# A helical minibinder against a bacterial acyltransferase

The target is a bacterial 1-acyl-sn-glycerol-3-phosphate acyltransferase: MPREREPFASLLLYYLFKYSVVSPMLHAYFRGRIFGAENVPQKGSLVVVSNHASYFDPPLLSACMRRPVAYMAKEELFDVPVLKQAIELYGAYPVSRGAGDRKAIRAALKCLEAGWAIGVYLEGKRTPDGRITDPKRGAALLAAKAQAPLLPVSLWGTEKILMKGSAVPRPVPITVRIGEVIPPPTSTDKEELQAITRQCAAVITTLHELGR

The starting binder has 93 residues: EEYDDDDIRALIMKMLSKESVDARRAVFEEFLRENPQSARALRESGISVDKFLDVMRAVMGDDGDDDGGSPSFLFRLFRRFFRFMEALLRLFQ

Backbone model:
């Protein structure tokens, strides 16, 4: 029977890690600003759509959402003990790049059926400045198939966390702005998916341009 | 099925406010007595009260010097991160 919520033990560990590590880093080290957290639905399937500029985006996003947000992870990571358990704690789901988009979509839909919020980067990859120039329809397609609402989120400043050639994160300011929920498209019609995709891109871009 | 994020958050924050393992255990066990569905879910996951308290102890070790905003602050956060990962490994052995 599919669950509407994440498992209890996972939520315990998630909140322990959040309050002992992630929140102190976000608020003290990165001097984080969070706007619109009240817009996040606390139950049910949800497609969180954001820009992407940093490897740190998934844990920072999850810390801001008041609920775990599942993200796609390379299938190979699920073969490594401890790492597998850690990324599953954050709701990661495996995807093989050689398997094509259909397997990625099915994995994401399975997470949505299990009651997770999932994270989708609107451009499908990291960008150097966090700006969206070529938005993809993946989030809209998942929302349509799962009949799940979309939540647009802007991550500002995360591209500056790591200097080129360094593995040490810098204490740069970041801002997370959460827009209002967008209802799912009623069908998988190409034009309807494109319309929702443009709407997500416009909201995220507007929020990102507000800056700090 | 009847566990609420707010209830779990309050539980974790209350346990983190306690200075002894015995006090944290008392808080956790009282919660589980009041929420049988949560106690069942914990048992089904294979994580005992003792195992969870061990994870919490490992994370909260000697980290009382959280001054923030420096390499020493970042170093202490990395220690918490590693302590958490090590404790997570023990949960699955």
């Amino acid at each position: 029977m599919p669950r509407e919520r994440e498992p209890f033990a996972s939520l315990l560990l998630y909140y322990l890690f959040k309050y002992s590590v992630v929140s102190p880093m976000l608020h003290a080290y990165f001097r984080g600003r969070i706007f619109g957290a009240e817009n996040v639905p606390q139950k049910g399937s949800l497609v969180v759509v954001s820009n992407h500029a940093s490897y740190f985006d998934p844990p920072l996003l999850s810390a801001c959402m008041r609920r775990p947000v599942a993200y796609m992870a390379k299938e190979e990571l699920f073969d490594v003990p401890v790492l597998k358990q850690a990324i599953e704690l954050y709701g990661a789901y495996p995807v093989s790049r050689g398997a094509g988009d259909r397997k990625a979509i099915r994995a994401a839909l399975k997470c949505l059926e299990a009651g997770w919020a999932i994270g989708v980067y609107l451009e499908g990859k990291r960008t150097p400045d966090g700006r969206i120039t070529d938005p993809k329809r993946g989030a809209a397609l998942l929302a349509a198939k799962a009949q799940a609402p979309l939540l647009p989120v802007s991550l500002w400043g995360t591209e500056k966390i790591l200097m080129k050639g360094s593995a040490v994160p810098r204490p740069v300011p970041i801002t997370v702005r959460i827009g209002e929920v967008i209802p799912p498209p009623t069908s998988t019609d190409k034009e309807e998916l494109q319309a929702i995709t443009r709407q997500c891109a416009a909201v995220i871009t507007t929020l990102h341009e507000l800056g700090r | 099925e009847e566990y609420d994020d707010d209830d779990i958050r309050a539980l974790i924050m209350k346990m983190l406010s306690k200075e002894s393992v015995d006090a944290r255990r008392a808080v956790f066990e009282e919660f589980l007595r009041e929420n049988p569905q949560s106690a069942r879910a914990l048992r089904e996951s294979g994580i005992s009260v003792d195992k969870f308290l061990d994870v919490m102890r490992a994370v909260m070790g000697d980290d009382g010097d959280d001054d923030g905003g420096s390499p020493s602050f970042l170093f202490r956060l990395f220690r918490r991160f590693f302590r958490f990962m090590e404790a997570l490994l023990r949960l699955f052995q």

The site is mostly helical and hydrophobic. The binder's first four helices gather around the target stretch from Phe8 to Tyr19. Its fifth helix covers target residues from Leu13 to Tyr29 and also reaches Pro169 and the patch from Val82 to Leu89.

All structures and outcomes here are computed predictions, not measurements. Each step mutates the incumbent, the best design so far, and only an improvement is carried forward.

## The fifth helix and its neighbours

Step 1 makes two changes to the binder, Met60 to Phe and Phe84 to Asp. The predicted outcome for binding is a large decline. Binder Phe84 lies against target Leu13, Leu16, Phe17 and Leu89, whereas Asp84 finds no lasting partner, and position 60 loses its faint contact with target Ser20. The pose shifts, and the fifth helix loses packing at target Met25 and Tyr29. A carboxylate facing so oily a patch is the likely culprit, though the mutations are not tested separately.

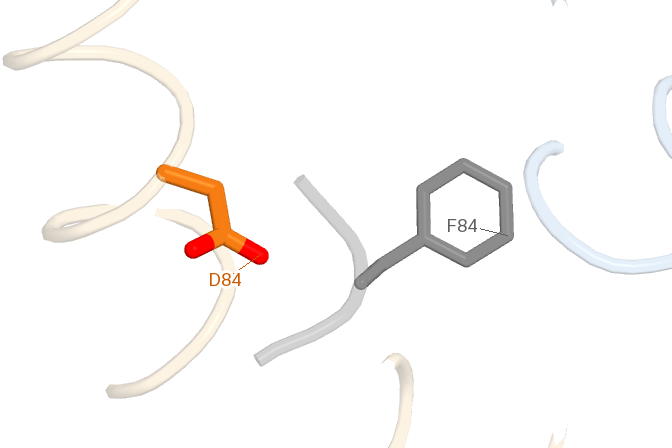
Phe84 to Asp, with the old binder laid onto the new pose, the old side chain gray and the new orange; target residues, otherwise blue, are too distant to draw. In every panel, a dashed line is a polar contact in that particular model; a bond that most other predictions lack is treated as absent in the text.

Step 2 is Leu89 to Phe, which I read as a non-event for predicted binding. Near the end of the fifth helix, the binder's leucine rests on target Val82, while the ring only grazes it. The extra bulk appears to find nothing to fill.

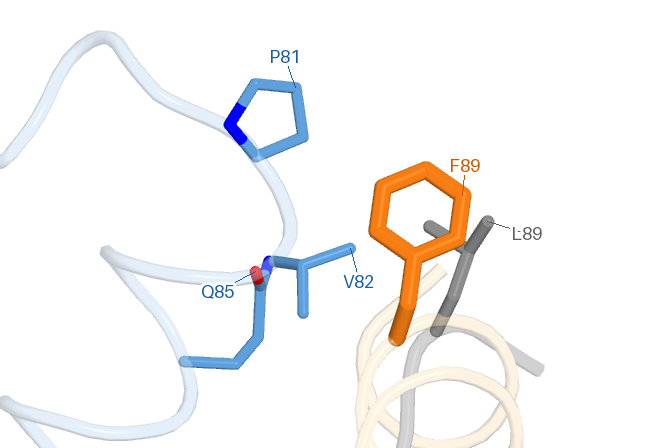
Binder Leu89 to Phe, beside target Pro81, Val82 and Gln85.

In step 3, the variant with Ile8 to Val and Leu74 to Phe is predicted to engage the target about as strongly as the incumbent. In the binder's first helix, Val8 still reaches target Phe8, Leu11, Leu12 and Tyr15. Binder Phe74 keeps target Tyr29 but lets go of Pro169. Both replacements remain hydrophobic, which may be why they are tolerated.

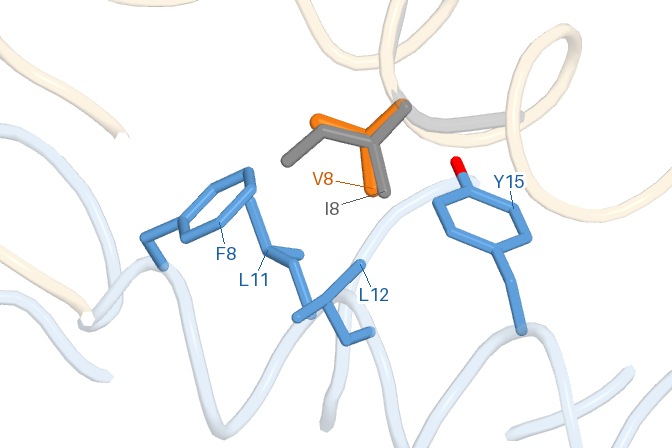
Ile8 to Val, among target Phe8, Leu11, Leu12 and Tyr15.

Step 4 brings Ile47 to Tyr and Phe73 to Gln, and computationally this variant binds comparably to the incumbent. Binder Phe73 covers target Pro24, Ala28 and Tyr29, and glutamine holds none of them. Meanwhile the binder's loop position 47 goes from brushing target Ala9 to leaning on target Leu89. Either that gain offsets the loss, or the ring at 73 matters less than its contacts suggest.

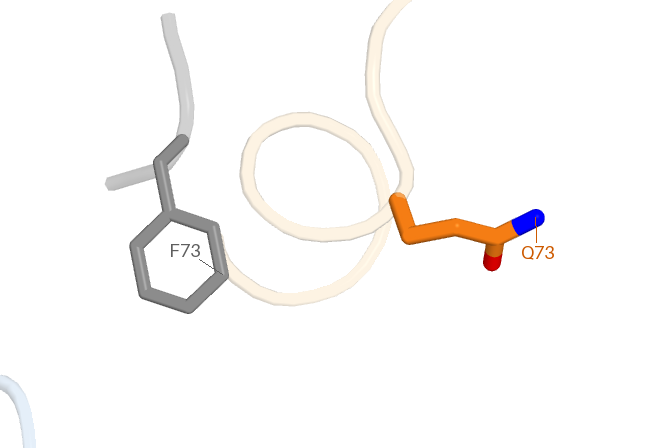
Phe73 to Gln, with the old binder laid onto the new pose and no target residue near enough to draw.

Step 5 takes binder Leu88 to Val and Leu89 to Arg. Next to the incumbent, the variant is modelled to bind about equally well. Val88 keeps target Gln85 but loses Ala86, and position 89 trades target Val82 for Gln85. This end of the helix may be exposed enough to leave a charge in water.

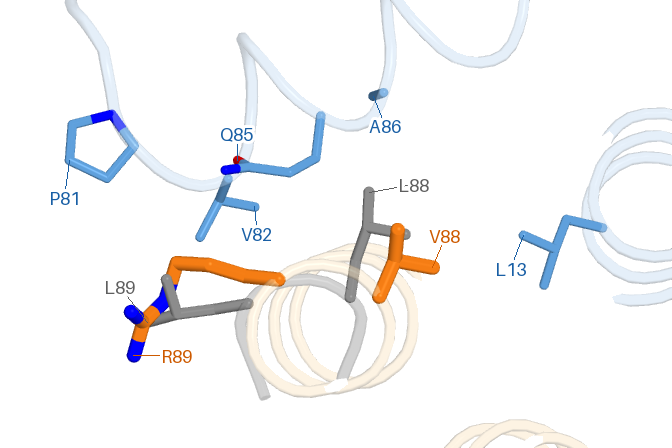
Leu88 to Val and Leu89 to Arg, with target Leu13, Pro81, Val82, Gln85 and Ala86.

## Around target Phe8, Leu12 and Leu16

Step 6 pairs Ser48 to Thr with Met56 to Phe, and there is reason to expect binding that is neither stronger nor weaker. The binder's loop position 48 has no settled target contact with either side chain. In the fourth helix, Phe56 meets target Leu16 just as the methionine does.

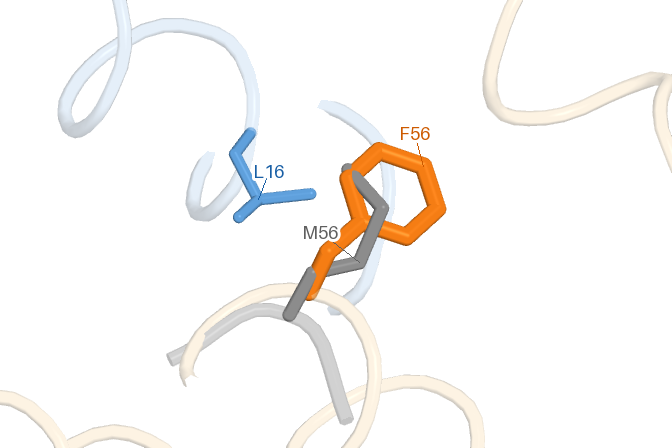
Met56 to Phe in the double mutant, against target Leu16.

Step 7 changes Met56 to Phe alone. The computed outcome for binding is essentially no change. Target Leu16 is again the partner, so it seems to accept a flexible chain or a ring here, and Thr48 is unlikely to be masking anything in the pair.

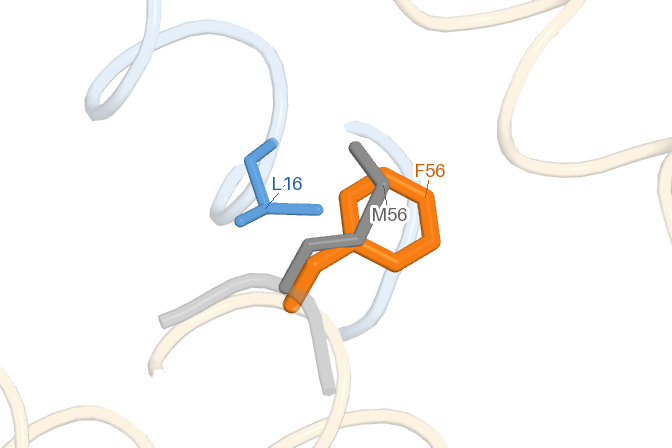
Met56 to Phe alone, against target Leu16.

Step 8 is Ile12 to Met, and as I see the prediction, binding hardly moves. This first-helix position keeps target Leu12 and Tyr15 and adds Leu16. However, binder Phe52 loses that same leucine and binder Asp5 leaves target Tyr15, so the longer chain seems merely to redistribute contacts.

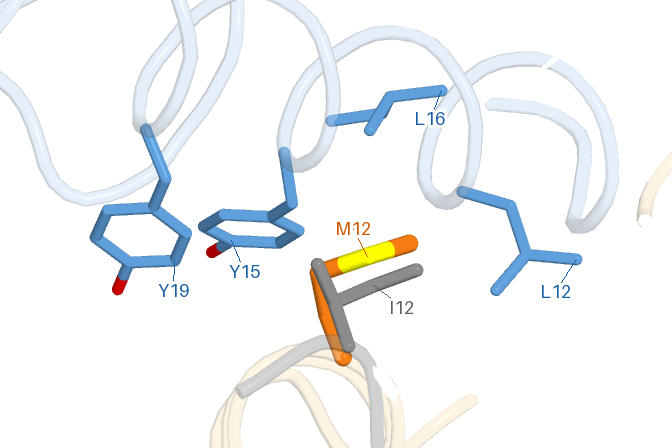
Ile12 to Met, with target Leu12, Tyr15, Leu16 and Tyr19.

In step 9, the Tyr3 to Pro variant is expected to engage the target about as strongly as the incumbent. The tyrosine, in the binder's N-terminal loop, rests on target Phe8, and proline gives that up. Other binder residues also surround Phe8, which may make the loss affordable.

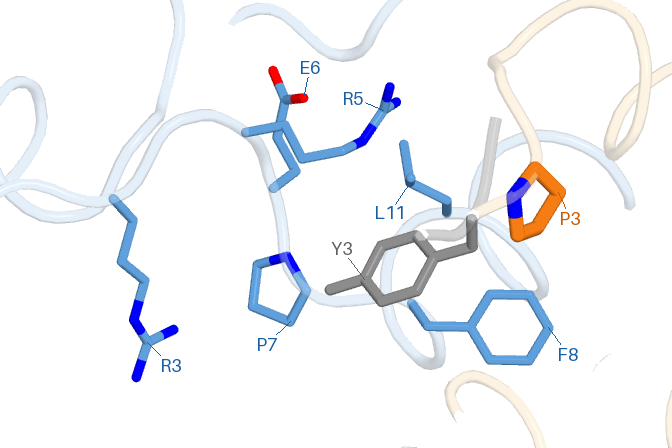
Tyr3 to Pro, near target Arg5, Glu6, Pro7, Phe8 and Leu11.

Step 10 combines Phe52 to Val with Phe92 to His, and computed binding compares unfavorably with the incumbent's. From the fourth helix, Phe52 spans target Leu12, Leu13 and Leu16, while valine reaches only Leu12. At the binder's C-terminal end, His92 drops the contact with target Gln85. New packing by binder Val55 and Val59 apparently cannot compensate, and either lost phenyl ring could be responsible.

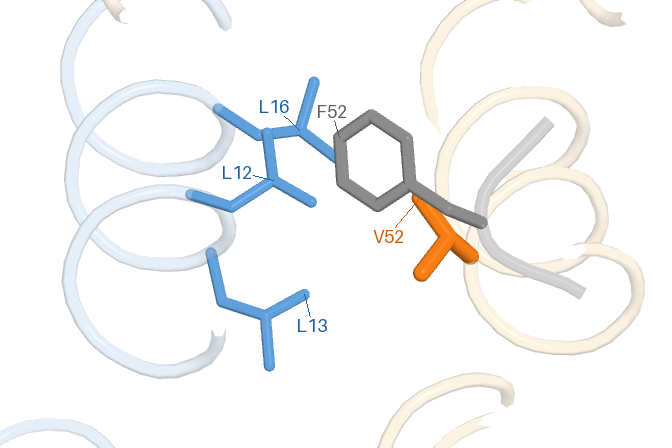
Phe52 to Val, facing target Leu12, Leu13 and Leu16.

## From target Tyr19 to Tyr29

Step 11 takes binder Leu16 to Met and Leu77 to Met. Next to the incumbent, the variant is predicted to bind better, and both mutations are carried forward. In the first helix, the leucine at 16 only skims target Leu16 and Tyr19, whereas methionine settles onto Tyr19 and Ser20. In the fifth, Met77 keeps target Met25 and adds Pro24. Longer, unbranched chains plausibly reach surface that leucine misses, but the credit belongs to the pair.

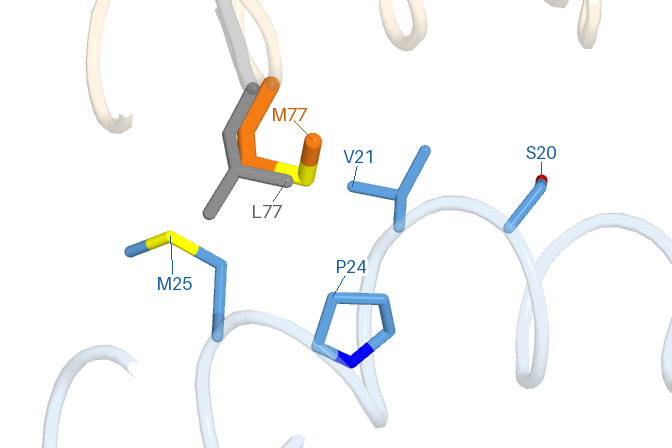
Leu77 to Met, with target Ser20, Val21, Pro24 and Met25.

Step 12 pairs Phe73 to Val with Arg80 to Asn, and there is reason to expect weaker binding. Of target Pro24, Met25, Ala28 and Tyr29, position 73 retains only the tyrosine. Binder Arg80 hydrogen-bonds to the backbone of target Ser20 and lies along Val21, and the shorter asparagine scarcely reaches either. Since losing Phe73 is tolerated in step 4, I suspect the arginine, although neither step isolates a position.

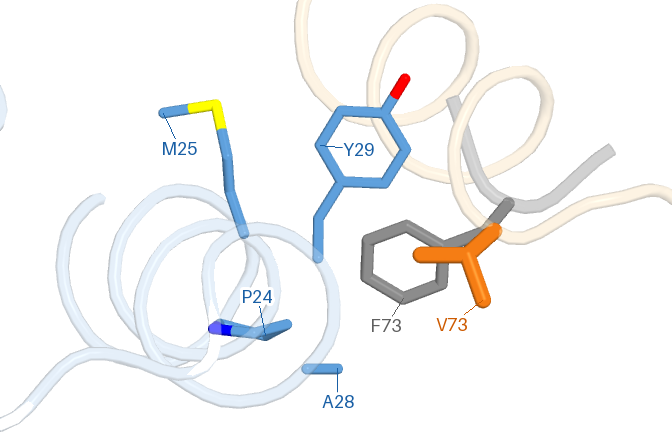
Phe73 to Val, with target Pro24, Met25, Ala28 and Tyr29.

## Around target Tyr15, Phe17 and Tyr19

Step 13 changes Ile12 to Trp. The modelled outcome for binding is a decline. The indole keeps target Tyr15 but trades Leu12 for Leu16 and Tyr19. Its binder neighbours lose ground: Ile8 leaves target Leu12, Arg9 leaves target Tyr19, and Met16 leaves target Ser20. With methionine tolerated here earlier, tryptophan probably brings too much rigid bulk.

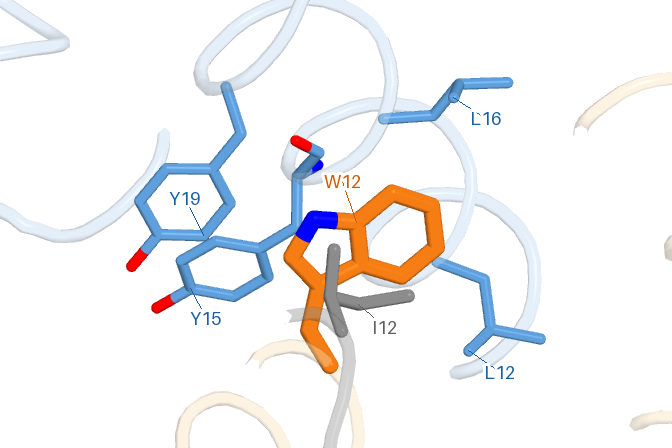
Ile12 to Trp, with target Leu12, Tyr15, Leu16 and Tyr19.

Step 14 is Asp5 to Asn, which I read as a gain for predicted binding, and it joins the incumbent. Early in the first helix, the aspartate forms a salt bridge with target Arg5 and a hydrogen bond with Tyr15. Asparagine instead hydrogen-bonds to target Arg5 and Gln42, including the latter's backbone, while binder Tyr3 gains contacts with target Arg5, Pro7 and the Phe8 backbone. An amide can donate as well as accept hydrogen bonds, which may suit this polar rim.

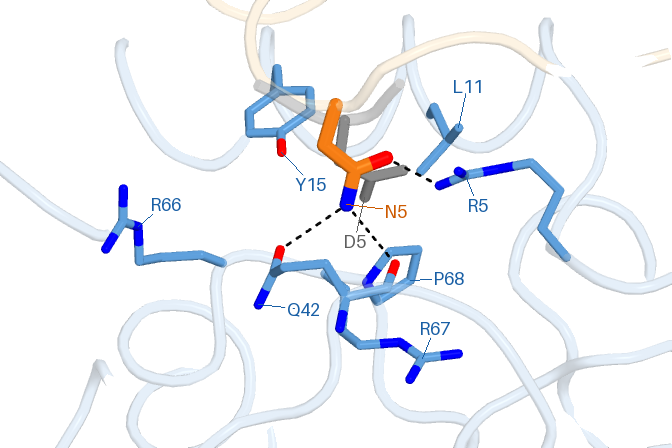
Asp5 to Asn, with target residues including Arg5, Tyr15, Gln42 and Arg66.

In step 15, the Phe81 to Arg variant is predicted to engage the target less strongly than the incumbent. Both side chains touch target Phe17, but elsewhere on the fifth helix, Leu74 loses target Met25 and Phe84 loses target Leu13 and Leu16. I infer that a charge in the middle of this hydrophobic face disturbs how the helix sits.

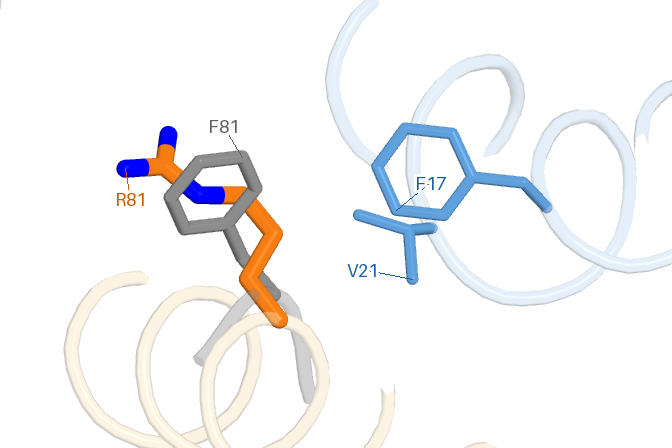
Phe81 to Arg, beside target Phe17 and Val21.

Step 16 brings Met16 to Asp, and computationally the variant binds less favorably than the incumbent. The aspartate stays on target Tyr19 and even hydrogen-bonds to it, but gives up Ser20, while binder Ile12 loses target Leu12. The new bond probably cannot repay the lost packing and the cost of drawing a carboxylate out of water.

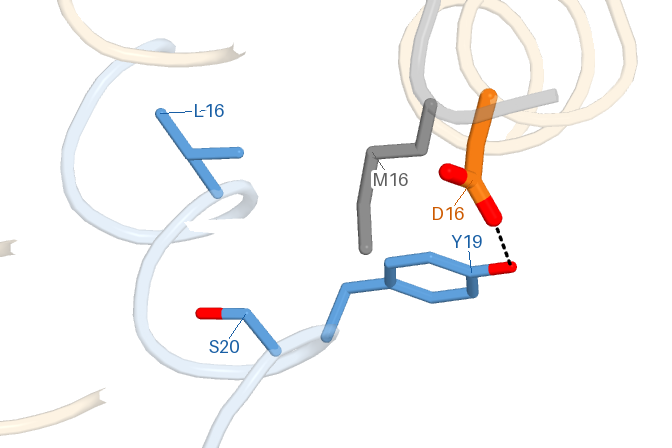
Met16 to Asp, with target Leu16, Tyr19 and Ser20.

Step 17 takes Arg9 to Thr and Ile47 to Val. Next to the incumbent, the variant is modelled to bind worse. Binder Arg9 stretches across target Tyr15 and Tyr19, whereas threonine reaches only Tyr19. Val47 firms up a marginal contact with target Ala9, so the shorter chain at 9 looks the likelier cause, though it is not tested alone.

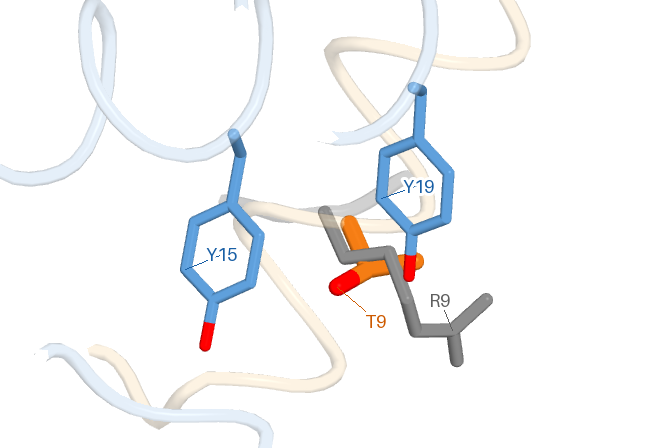
Arg9 to Thr, against target Tyr15 and Tyr19.

Step 18 mutates binder Leu11 to Met, and binding is expected to be neither stronger nor weaker, so the incumbent stays. Either side chain only brushes target Leu12. Some contacts shuffle elsewhere, but this first-helix position seems too peripheral to matter much.

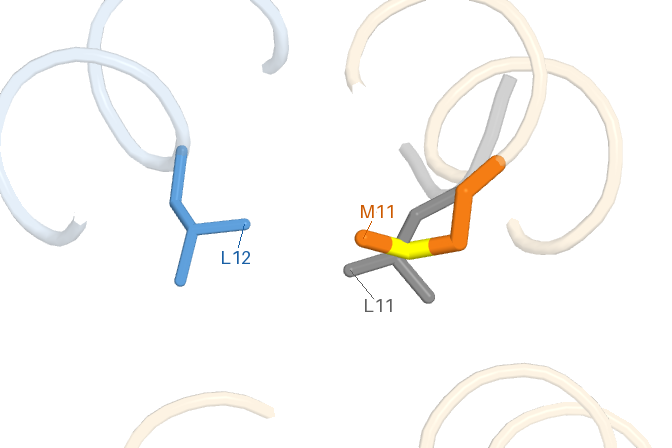
Binder Leu11 to Met, near target Leu12.

## The whole interface

The best design carries Asp5 to Asn, Leu16 to Met and Leu77 to Met. It is predicted to bind far better than the start, with a confidently modelled interface.

Its sequence is: EEYDNDDIRALIMKMMSKESVDARRAVFEEFLRENPQSARALRESGISVDKFLDVMRAVMGDDGDDDGGSPSFLFRMFRRFFRFMEALLRLFQ

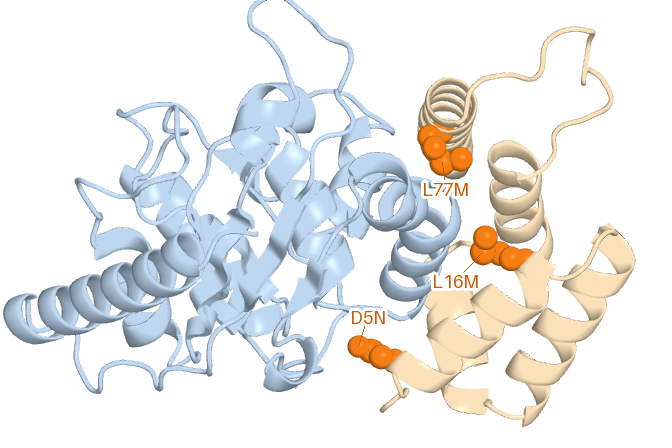
The final complex, with the target pale blue, the binder pale orange and the side chains that differ from the start as orange spheres.

The predictions favor a broad hydrophobic face with well-placed polar contacts. At its centre, binder Phe52, Phe81 and Phe84 cover target Leu12, Leu13, Leu16 and Phe17, and all look worth keeping large and nonpolar, though only position 81 is tested alone. Binder positions 8 and 12 suit moderately sized hydrophobic chains, and methionines at 16 and 77 together extend the packing onto target Tyr19, Ser20 and Pro24.

Among the binder's polar residues, the models prefer asparagine to aspartate at 5, facing target Arg5 and Gln42. Paired mutations also argue for keeping the long arginines, Arg9 across target Tyr15 and Tyr19, and Arg80 at the backbone of target Ser20. Binder positions 11, 56, 88 and 89 accept the replacements tried without benefit. What the predictions disfavor is aspartate at 16 or, probably, at 84, arginine at 81, tryptophan's bulk at 12, and short replacements for the far-reaching side chains at 9, 52 and 80.